# A nanobody against YgiN, one substitution at a time

Let's begin with the surface our nanobody covers on YgiN, a quinol monooxygenase from Actinomycetes. Helices and strands come together around a largely hydrophobic recess, with a few polar side chains among them. Next to it, a loop leads into a strand and offers both backbone groups and charged side chains.

Here is the target: MPYGYIGSMKVKPGHRDDVLNILLNSAEGLRKVGCDPYVVCVSNADDVTILVSEVWQSKEKHDASLQLPETKAAISNAMPMLTGEFTRQEVTVDGRPPRLSPATTGSTARRA

And here is the starting nanobody: EVQLVESGGGVVQPGGSLRLSCAASGFTLDDYWLYWYRQAAGIERELIASISTEGIADYVKSVKGRFTISRDNSENTMYLQMNSLRAEDTGLYYCATVNVNGRLGELEPHWGQGTLVTVSS

A model of the two together, with the target as the first chain:
């Protein structure tokens, strides 16, 4: 059962791009440990809000990833630029469209 | 059970001082960033001070030089010393804590209930 989080954070004025870069630099590493998709958004309503959506293969993979040095480093680097205003919601993922990569589907279909 | 309890609010004349306390129970503050917020009637809650896990403090301009945030991990308590108080400092003061043992994008604050500070002539 896919598992996920939807969260938000607010940056101190002028810091949104810096924090966004920290989050985006995590994306490839997170895919390797079971987080896909990993979506980082900015709010159009202001210049300070970042939203993050995470879909995990399992809660176990999510929990294991919290101990990774890169997870801890991202927090350490970003926290001085954040206001401390966070939201988060743990979710069960009920609807995820298939990947658009033909290789995943086409390879299976040719085995006849 | 996780709780944050503020105390030390009250009524004070302009130019006076107050010291707010925020005591944590059910968890230890060691791995938490700590914050003070305030909310005046009819306006949005605003961040006024923060202190990192290593004790590095930061302040908004309106309180810098007048307020001092501190932490005492051995007493599991944080403080806000407020000096040279002004009428515009009147409001409900909240403490908040954020655990840094998580993932950026999934953090969640714990909030206190607030303590009222009134600065009146």
């Amino acid at each position: 059962m896919p598992y996920g989080y939807i969260g938000s954070m607010k940056v101190k004025p002028g810091h949104r791009d810096d924090v966004l870069n920290i989050l985006l630099n995590s994306a490839e590493g997170l895919r390797k440990v079971g987080c896909d998709p990993y979506v980082v958004c900015v709010s159009n309503a202001d210049d300070v809000t970042i939203l993050v959506s995470e879909v995990w293969q399992s809660k176990e993979k999510h929990d294991a990833s919290l101990q990774l040095p890169e997870t801890k480093a991202a927090i350490s680097n970003a926290m001085p630029m954040l206001t401390g205003e966070f939201t988060r919601q743990e979710v069960t993922v009920d609807g995820r469209p298939p990947r658009l990569s033909p290789a995943t589907t086409g390879s299976t279909a040719r085995r006849a | 059970e996780v709780q944050l309890v503020e105390s030390g609010g009250g009524v004070v004349q302009p130019g006076g001082s107050l010291r707010l306390s925020c005591a944590a129970s059910g968890f230890t503050l060691d791995d938490y960033w700590l914050y003070w917020y305030r909310q005046a009637a009819g306006i949005e809650r605003e961040l006024i001070a923060s202190i990192s896990t290593e004790g590095i403090a930061d302040y908004v301009k309106s309180v810098k030089g007048r307020f001092t945030i501190s932490r005492d991990n051995s007493e599991n308590t944080m403080y806000l010393q407020m000096n040279s108080l002004r009428a515009e400092d009147t409001g409900l003061y909240y403490c908040a804590t954020v655990n840094v043992n998580g993932r950026l994008g999934e953090l969640e604050p714990h909030w206190g209930q607030g303590t009222l500070v009134t600065v009146s002539s």

All the structures and binding outcomes we discuss come from computation, and none has been measured. Residues are numbered sequentially along each chain, without an antibody numbering scheme.

The nanobody makes most of its contacts through CDR3. Its R103, L104 and E106 reach among the target's helices and strands, while V98, L107 and P109 gather around target F86. CDR1 and nearby framework residues cover the target from M79 to E85. Two salt bridges join binder D58 to target K12 and binder E108 to target R88.

Each candidate is the best design so far with one substitution, and we compare it with that parent.

## W33V

We start in CDR1 with W33V, and predicted affinity is higher. The tryptophan lies against target M79 and P80, whereas the small valine keeps only M79. Binder V100 also loses target M79, and binder L104 loses target A74. These losses don't explain the improvement, but we carry V33 forward.

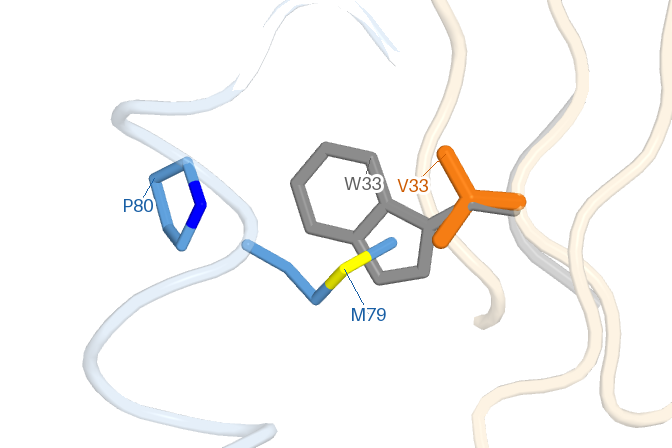
W33V beside target M79 and P80, with the old side chain in gray, the new one in orange and target residues in blue. Dashes in these pictures mark polar contacts in a single prediction; only those that persist from model to model count as bonds in the text.

## L107Y

In CDR3, L107Y scores far below the best design so far. Both side chains touch target F86, but the neighbors shift. Binder R103 gains a salt bridge to target E54 while losing its contact with T71 and its hydrogen bond to the S65 backbone. The bigger ring may be displacing the loop, and we keep leucine.

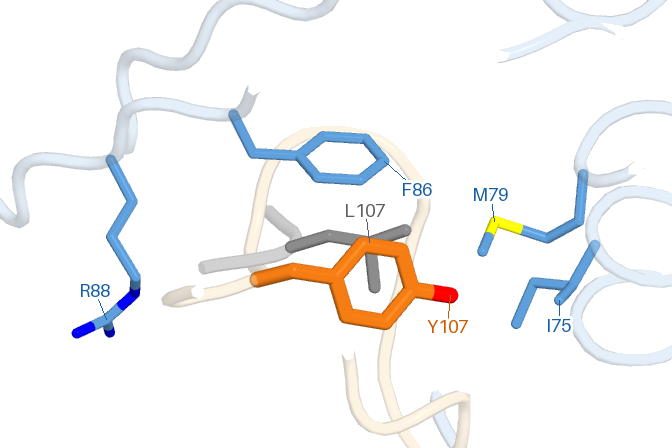
L107Y with target I75, M79, F86 and R88.

## V98I

V98I adds a single carbon near the start of CDR3, and predicted affinity is much lower. Isoleucine meets target M79 and F86 just as valine does. Elsewhere, binder L104 regains target A74 and framework Y37 loses target E85. Perhaps space is tight here, though such modest changes hardly account for so large a drop. Valine stays.

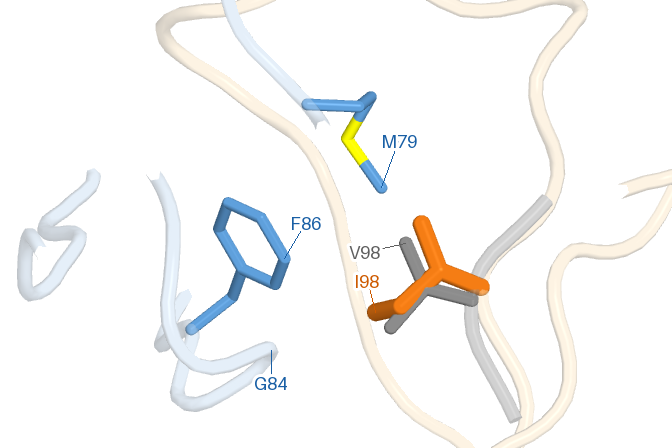
V98I near target M79, G84 and F86.

## P109I

At the other end of CDR3, P109I scores above its parent. Proline rests against target F86. Isoleucine instead lies along target G84 and E85, and its backbone forms a hydrogen bond with the backbone of F86.

Remember that proline has no backbone NH to donate. Replacing it supplies one and relaxes the chain's geometry, which plausibly lets the two backbones pair. The best design so far now carries V33 and I109.

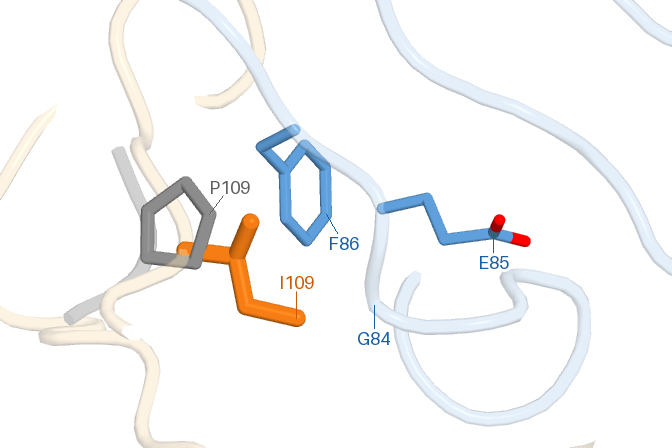
P109I alongside target G84, E85 and F86.

## E106G

With E106G in CDR3, predicted affinity is far lower. The glutamate sits close to target E54, so you might expect removing it to relieve repulsion. But it also touches target Y5 and H62 and hydrogen-bonds to that histidine. Glycine retains only a backbone hydrogen bond to target R88. The lost contacts, and perhaps the added flexibility, seem to outweigh any relief, so E106 remains.

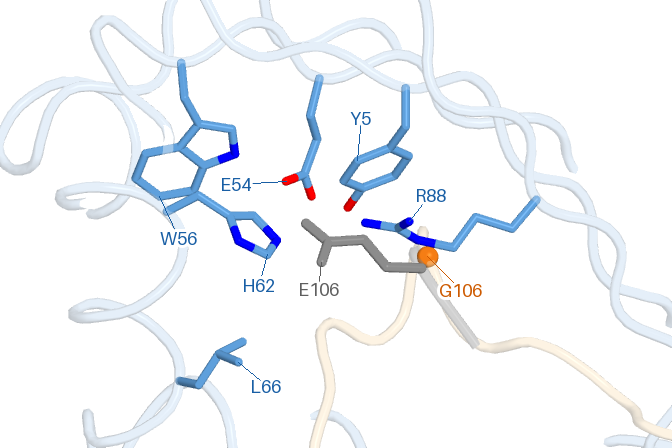
E106G among target Y5, E54, H62 and R88.

## L104F

The L104F candidate scores well below the best design so far. This CDR3 leucine nestles among target M9, L23 and A78. Phenylalanine keeps those partners and adds A74, I75, L82 and F86, but binder E106 loses its packing against target E54 and H62. A larger side chain can touch more residues while fitting less comfortably, and that may be happening here. We stay with leucine.

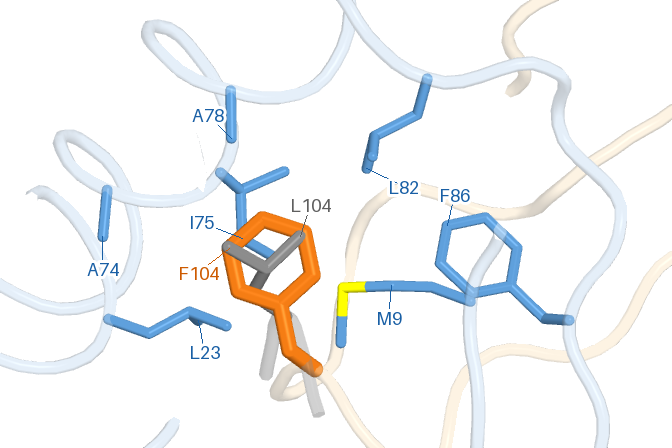
L104F surrounded by target M9, L23, A74, I75, A78, L82 and F86.

## V33I

Back in CDR1, V33I gives much lower predicted affinity. Valine contacts target M79, while isoleucine only grazes target I75. Binder Y35 and V98 both lose target G84, and the salt bridge from binder D58 to target K12 disappears. Changes this widespread suggest that the whole nanobody sits differently. We continue with V33.

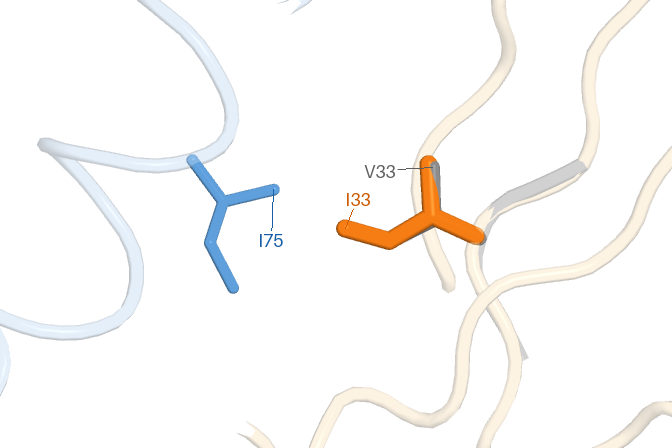
V33I near target I75, with the old binder superimposed on the new pose.

## R103L

R103L removes a charge from CDR3 and scores below its parent. Arginine lies against target W56, L66 and T71 and hydrogen-bonds to S65 and T71. Leucine preserves the packing and adds target L30, but its side chain cannot make hydrogen bonds. The site appears to suit arginine's combination of a greasy stem and a polar tip, so we retain it.

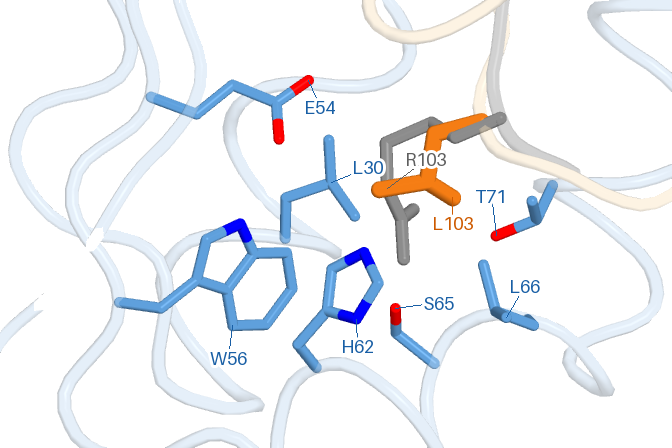
R103L with target L30, W56, S65, L66 and T71.

## I109M

Predicted affinity is lower for I109M. Methionine touches target G84, E85 and F86, yet the backbone hydrogen bond that isoleucine makes with F86 is gone. So is the bond from the binder's E106 backbone to target R88. Methionine has a backbone NH too, so side-chain shape probably helps position that group. I109 stays.

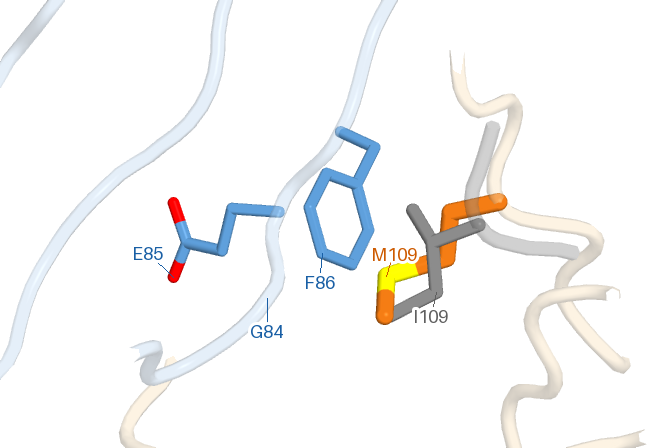
I109M beside target G84, E85 and F86.

## G105N

G105N gives a CDR3 glycine a side chain, and the candidate scores far below the best design so far. Glycine only brushes target G7, M9, V52 and E54. Asparagine settles against V52 and hydrogen-bonds to E54.

Now look across the interface. Binder V33 loses target M79, binder Y35 loses target G84, and binder Y37 loses its hydrogen bond to the target's T83 backbone. Making room for asparagine seems to unseat that side of the nanobody. We keep glycine.

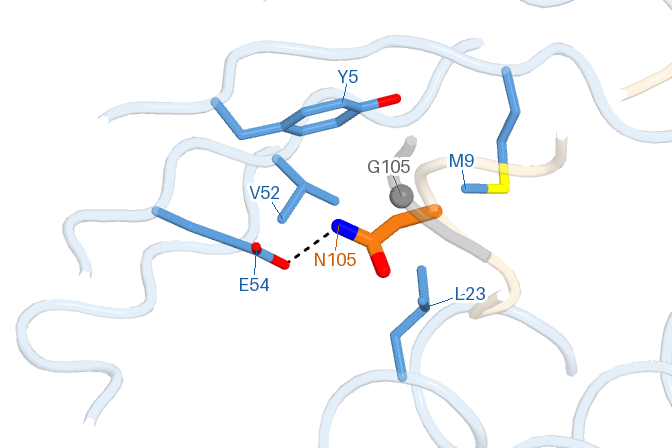
G105N among target Y5, M9, L23, V52 and E54.

## L107R

When we try L107R, predicted affinity is much lower. Arginine reaches target I75 and F86, as leucine does in this parent, but it brings a charge into hydrophobic surroundings, which is probably costly. Nearby, binder V100 loses target I75 and binder L104 loses target M9. Leucine remains in place.

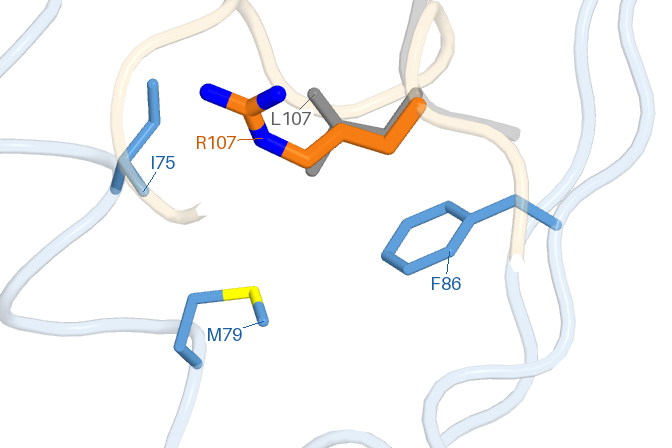
L107R next to target I75, M79 and F86.

## I109L

I109L swaps one isomer for another and scores far below its parent. Leucine touches target F86 but gives up the contacts with G84 and E85, along with the backbone hydrogen bond. Isoleucine branches right next to the backbone, unlike leucine or methionine, and that may favor the extended shape needed for pairing. We hold on to I109.

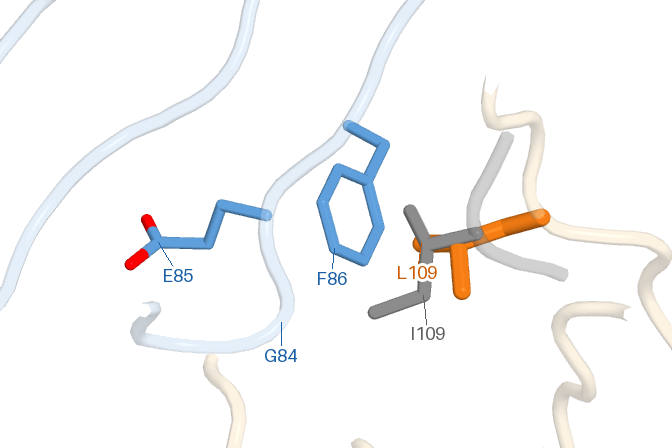
I109L along target G84, E85 and F86.

## L107I

For L107I, the opposite isomer swap, predicted affinity is far lower. The partners are still target I75 and F86. Farther away, though, binder V33 and Y35 lose target M79 and G84 respectively, and framework Y37 loses its hydrogen bond to target T83. Hydrophobicity alone is apparently insufficient at 107, where leucine's shape may help seat the whole binder. L107 is retained.

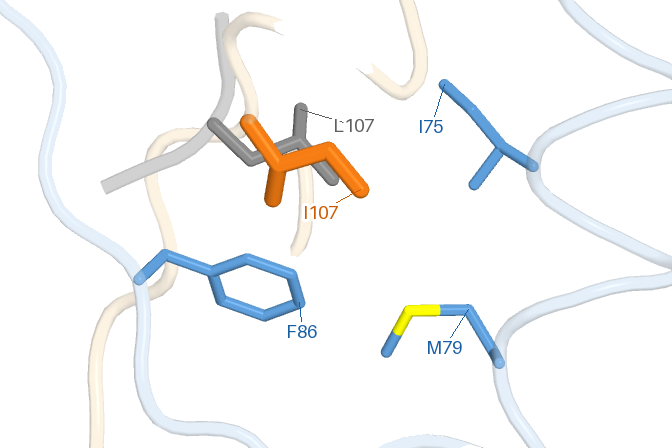
L107I with target I75, M79 and F86.

## V33W

V33W returns tryptophan to CDR1, and it scores above the best design so far. The broad ring keeps target M79 and recovers P80, with no contact changes elsewhere. Covering more of this hydrophobic patch is a reasonable explanation.

Notice that valine is preferred when the binder has P109, and tryptophan when it has I109. The positions may influence each other, or the predictions may simply vary. We go forward with W33 and I109.

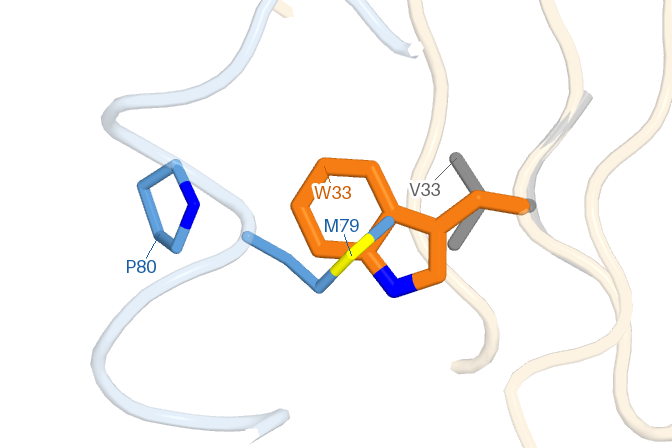
V33W beside target M79 and P80.

## L104Y

Predicted affinity is much lower with L104Y. Leucine occupies the hydrophobic pocket formed by target M9, L23, A74 and A78. The tyrosine candidate cannot be placed reliably on the target, so we have no new contacts to interpret. Taken with phenylalanine, it suggests that an aromatic ring is too bulky here. We keep L104.

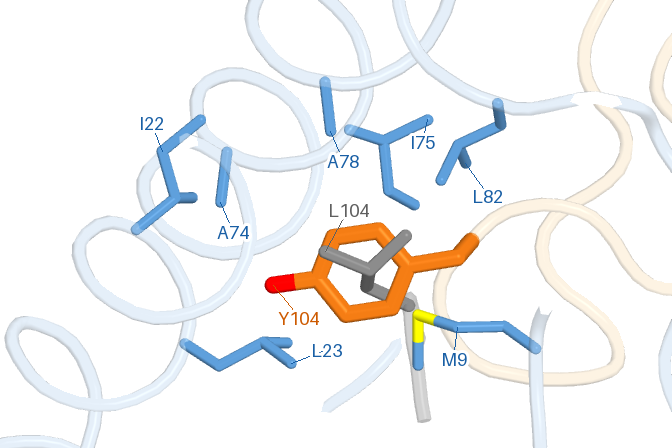
L104Y with target M9, L23, A74, A78 and their neighbors.

## Y35V

In CDR1, Y35V scores far below its parent. Tyrosine lies across target T83 and G84, while valine finds no consistent partner. Binder W33 also loses target P80, and the framework contacts rearrange, with L47 leaving target T83 and Y37 leaving target E85. Valine is probably too short to reach this loop, so tyrosine stays.

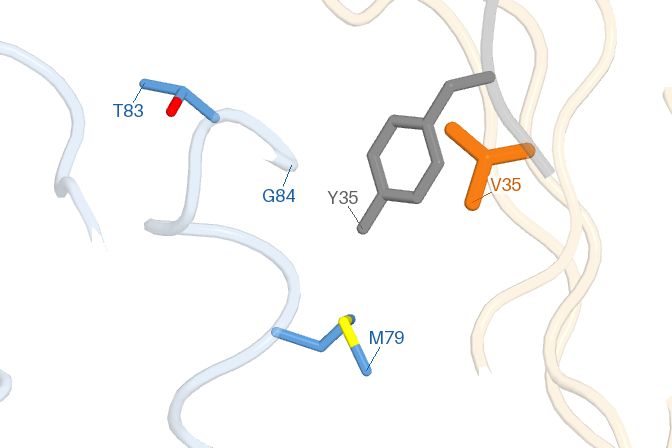
Y35V near target M79, T83 and G84.

## V98Y

The V98Y candidate has far lower predicted affinity. Valine in this parent touches target G84 and F86, and tyrosine exchanges G84 for M79. Binder Y35 loses target T83, binder Y37 loses its hydrogen bond to that residue, and binder V100 loses target I75. The ring may be crowding its neighbors out of position. We retain valine.

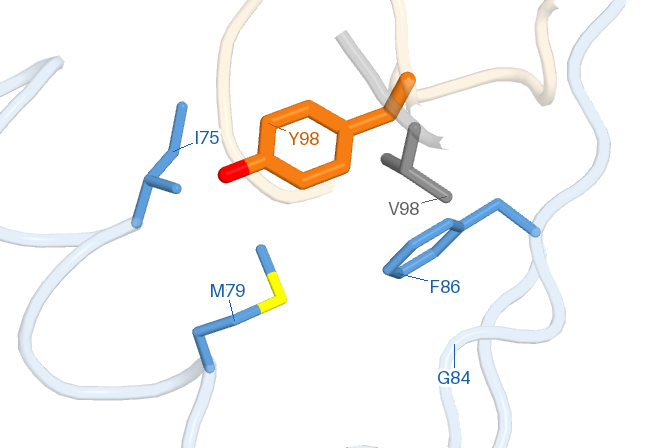
V98Y among target I75, M79, G84 and F86.

## V98H

V98H introduces a smaller, polar ring and scores well below the best design so far. Histidine likewise trades target G84 for M79 while keeping F86. Binder V100 loses target I75 and M79, and binder I109 loses target E85. Every replacement tried here is larger than valine, which is consistent with limited room. V98 stays.

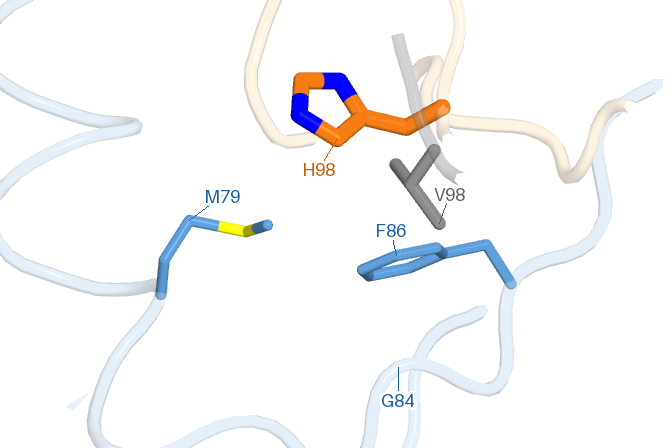
V98H beside target M79, G84 and F86.

## The final design: P109I

The best design overall differs from the start only by P109I, because the two accepted substitutions at position 33 cancel. Its predicted affinity is far higher than the starting nanobody's, and its interface is modelled with confidence.

Here is its sequence: EVQLVESGGGVVQPGGSLRLSCAASGFTLDDYWLYWYRQAAGIERELIASISTEGIADYVKSVKGRFTISRDNSENTMYLQMNSLRAEDTGLYYCATVNVNGRLGELEIHWGQGTLVTVSS

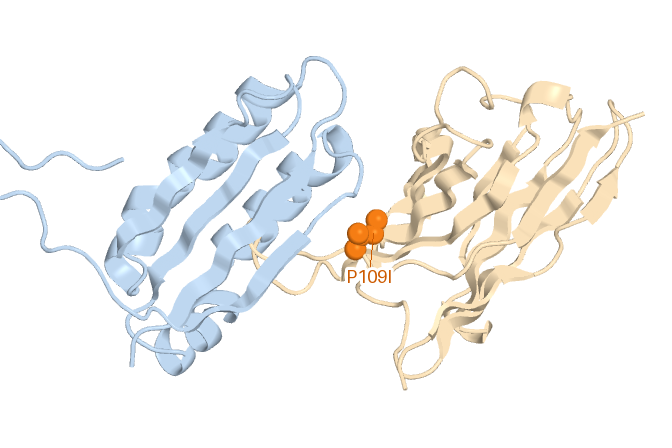
The whole final complex, with the target in pale blue, the binder in pale orange and the P109I side chain as orange spheres.

So what does this target want from a binder? The predictions favor a CDR3 that pairs with the backbone of target F86, and of the residues tried at binder position 109, only isoleucine achieves that. They also favor closely fitted aliphatic side chains: L104 in the pocket by target M9 and L23, and V98 and L107 against target F86. Glycine is preferred to asparagine at 105.

Around that core, the favored binder residues combine packing with hydrogen bonding, as R103 does by target W56 and S65, and E106 by target Y5 and H62. The binder's Y35 and Y37 hold the target loop from T83 to E85, and with I109 present, W33 covers target M79 and P80. The salt bridges from binder D58 and E108 are in the final interface, though neither position is varied.

The predictions disfavor extra bulk at binder positions 98, 104 and 105, a charge, ring or altered branching at 107, and trimming Y35 or E106. Above all, they argue against gaining a local contact at the expense of those that seat the rest of the nanobody.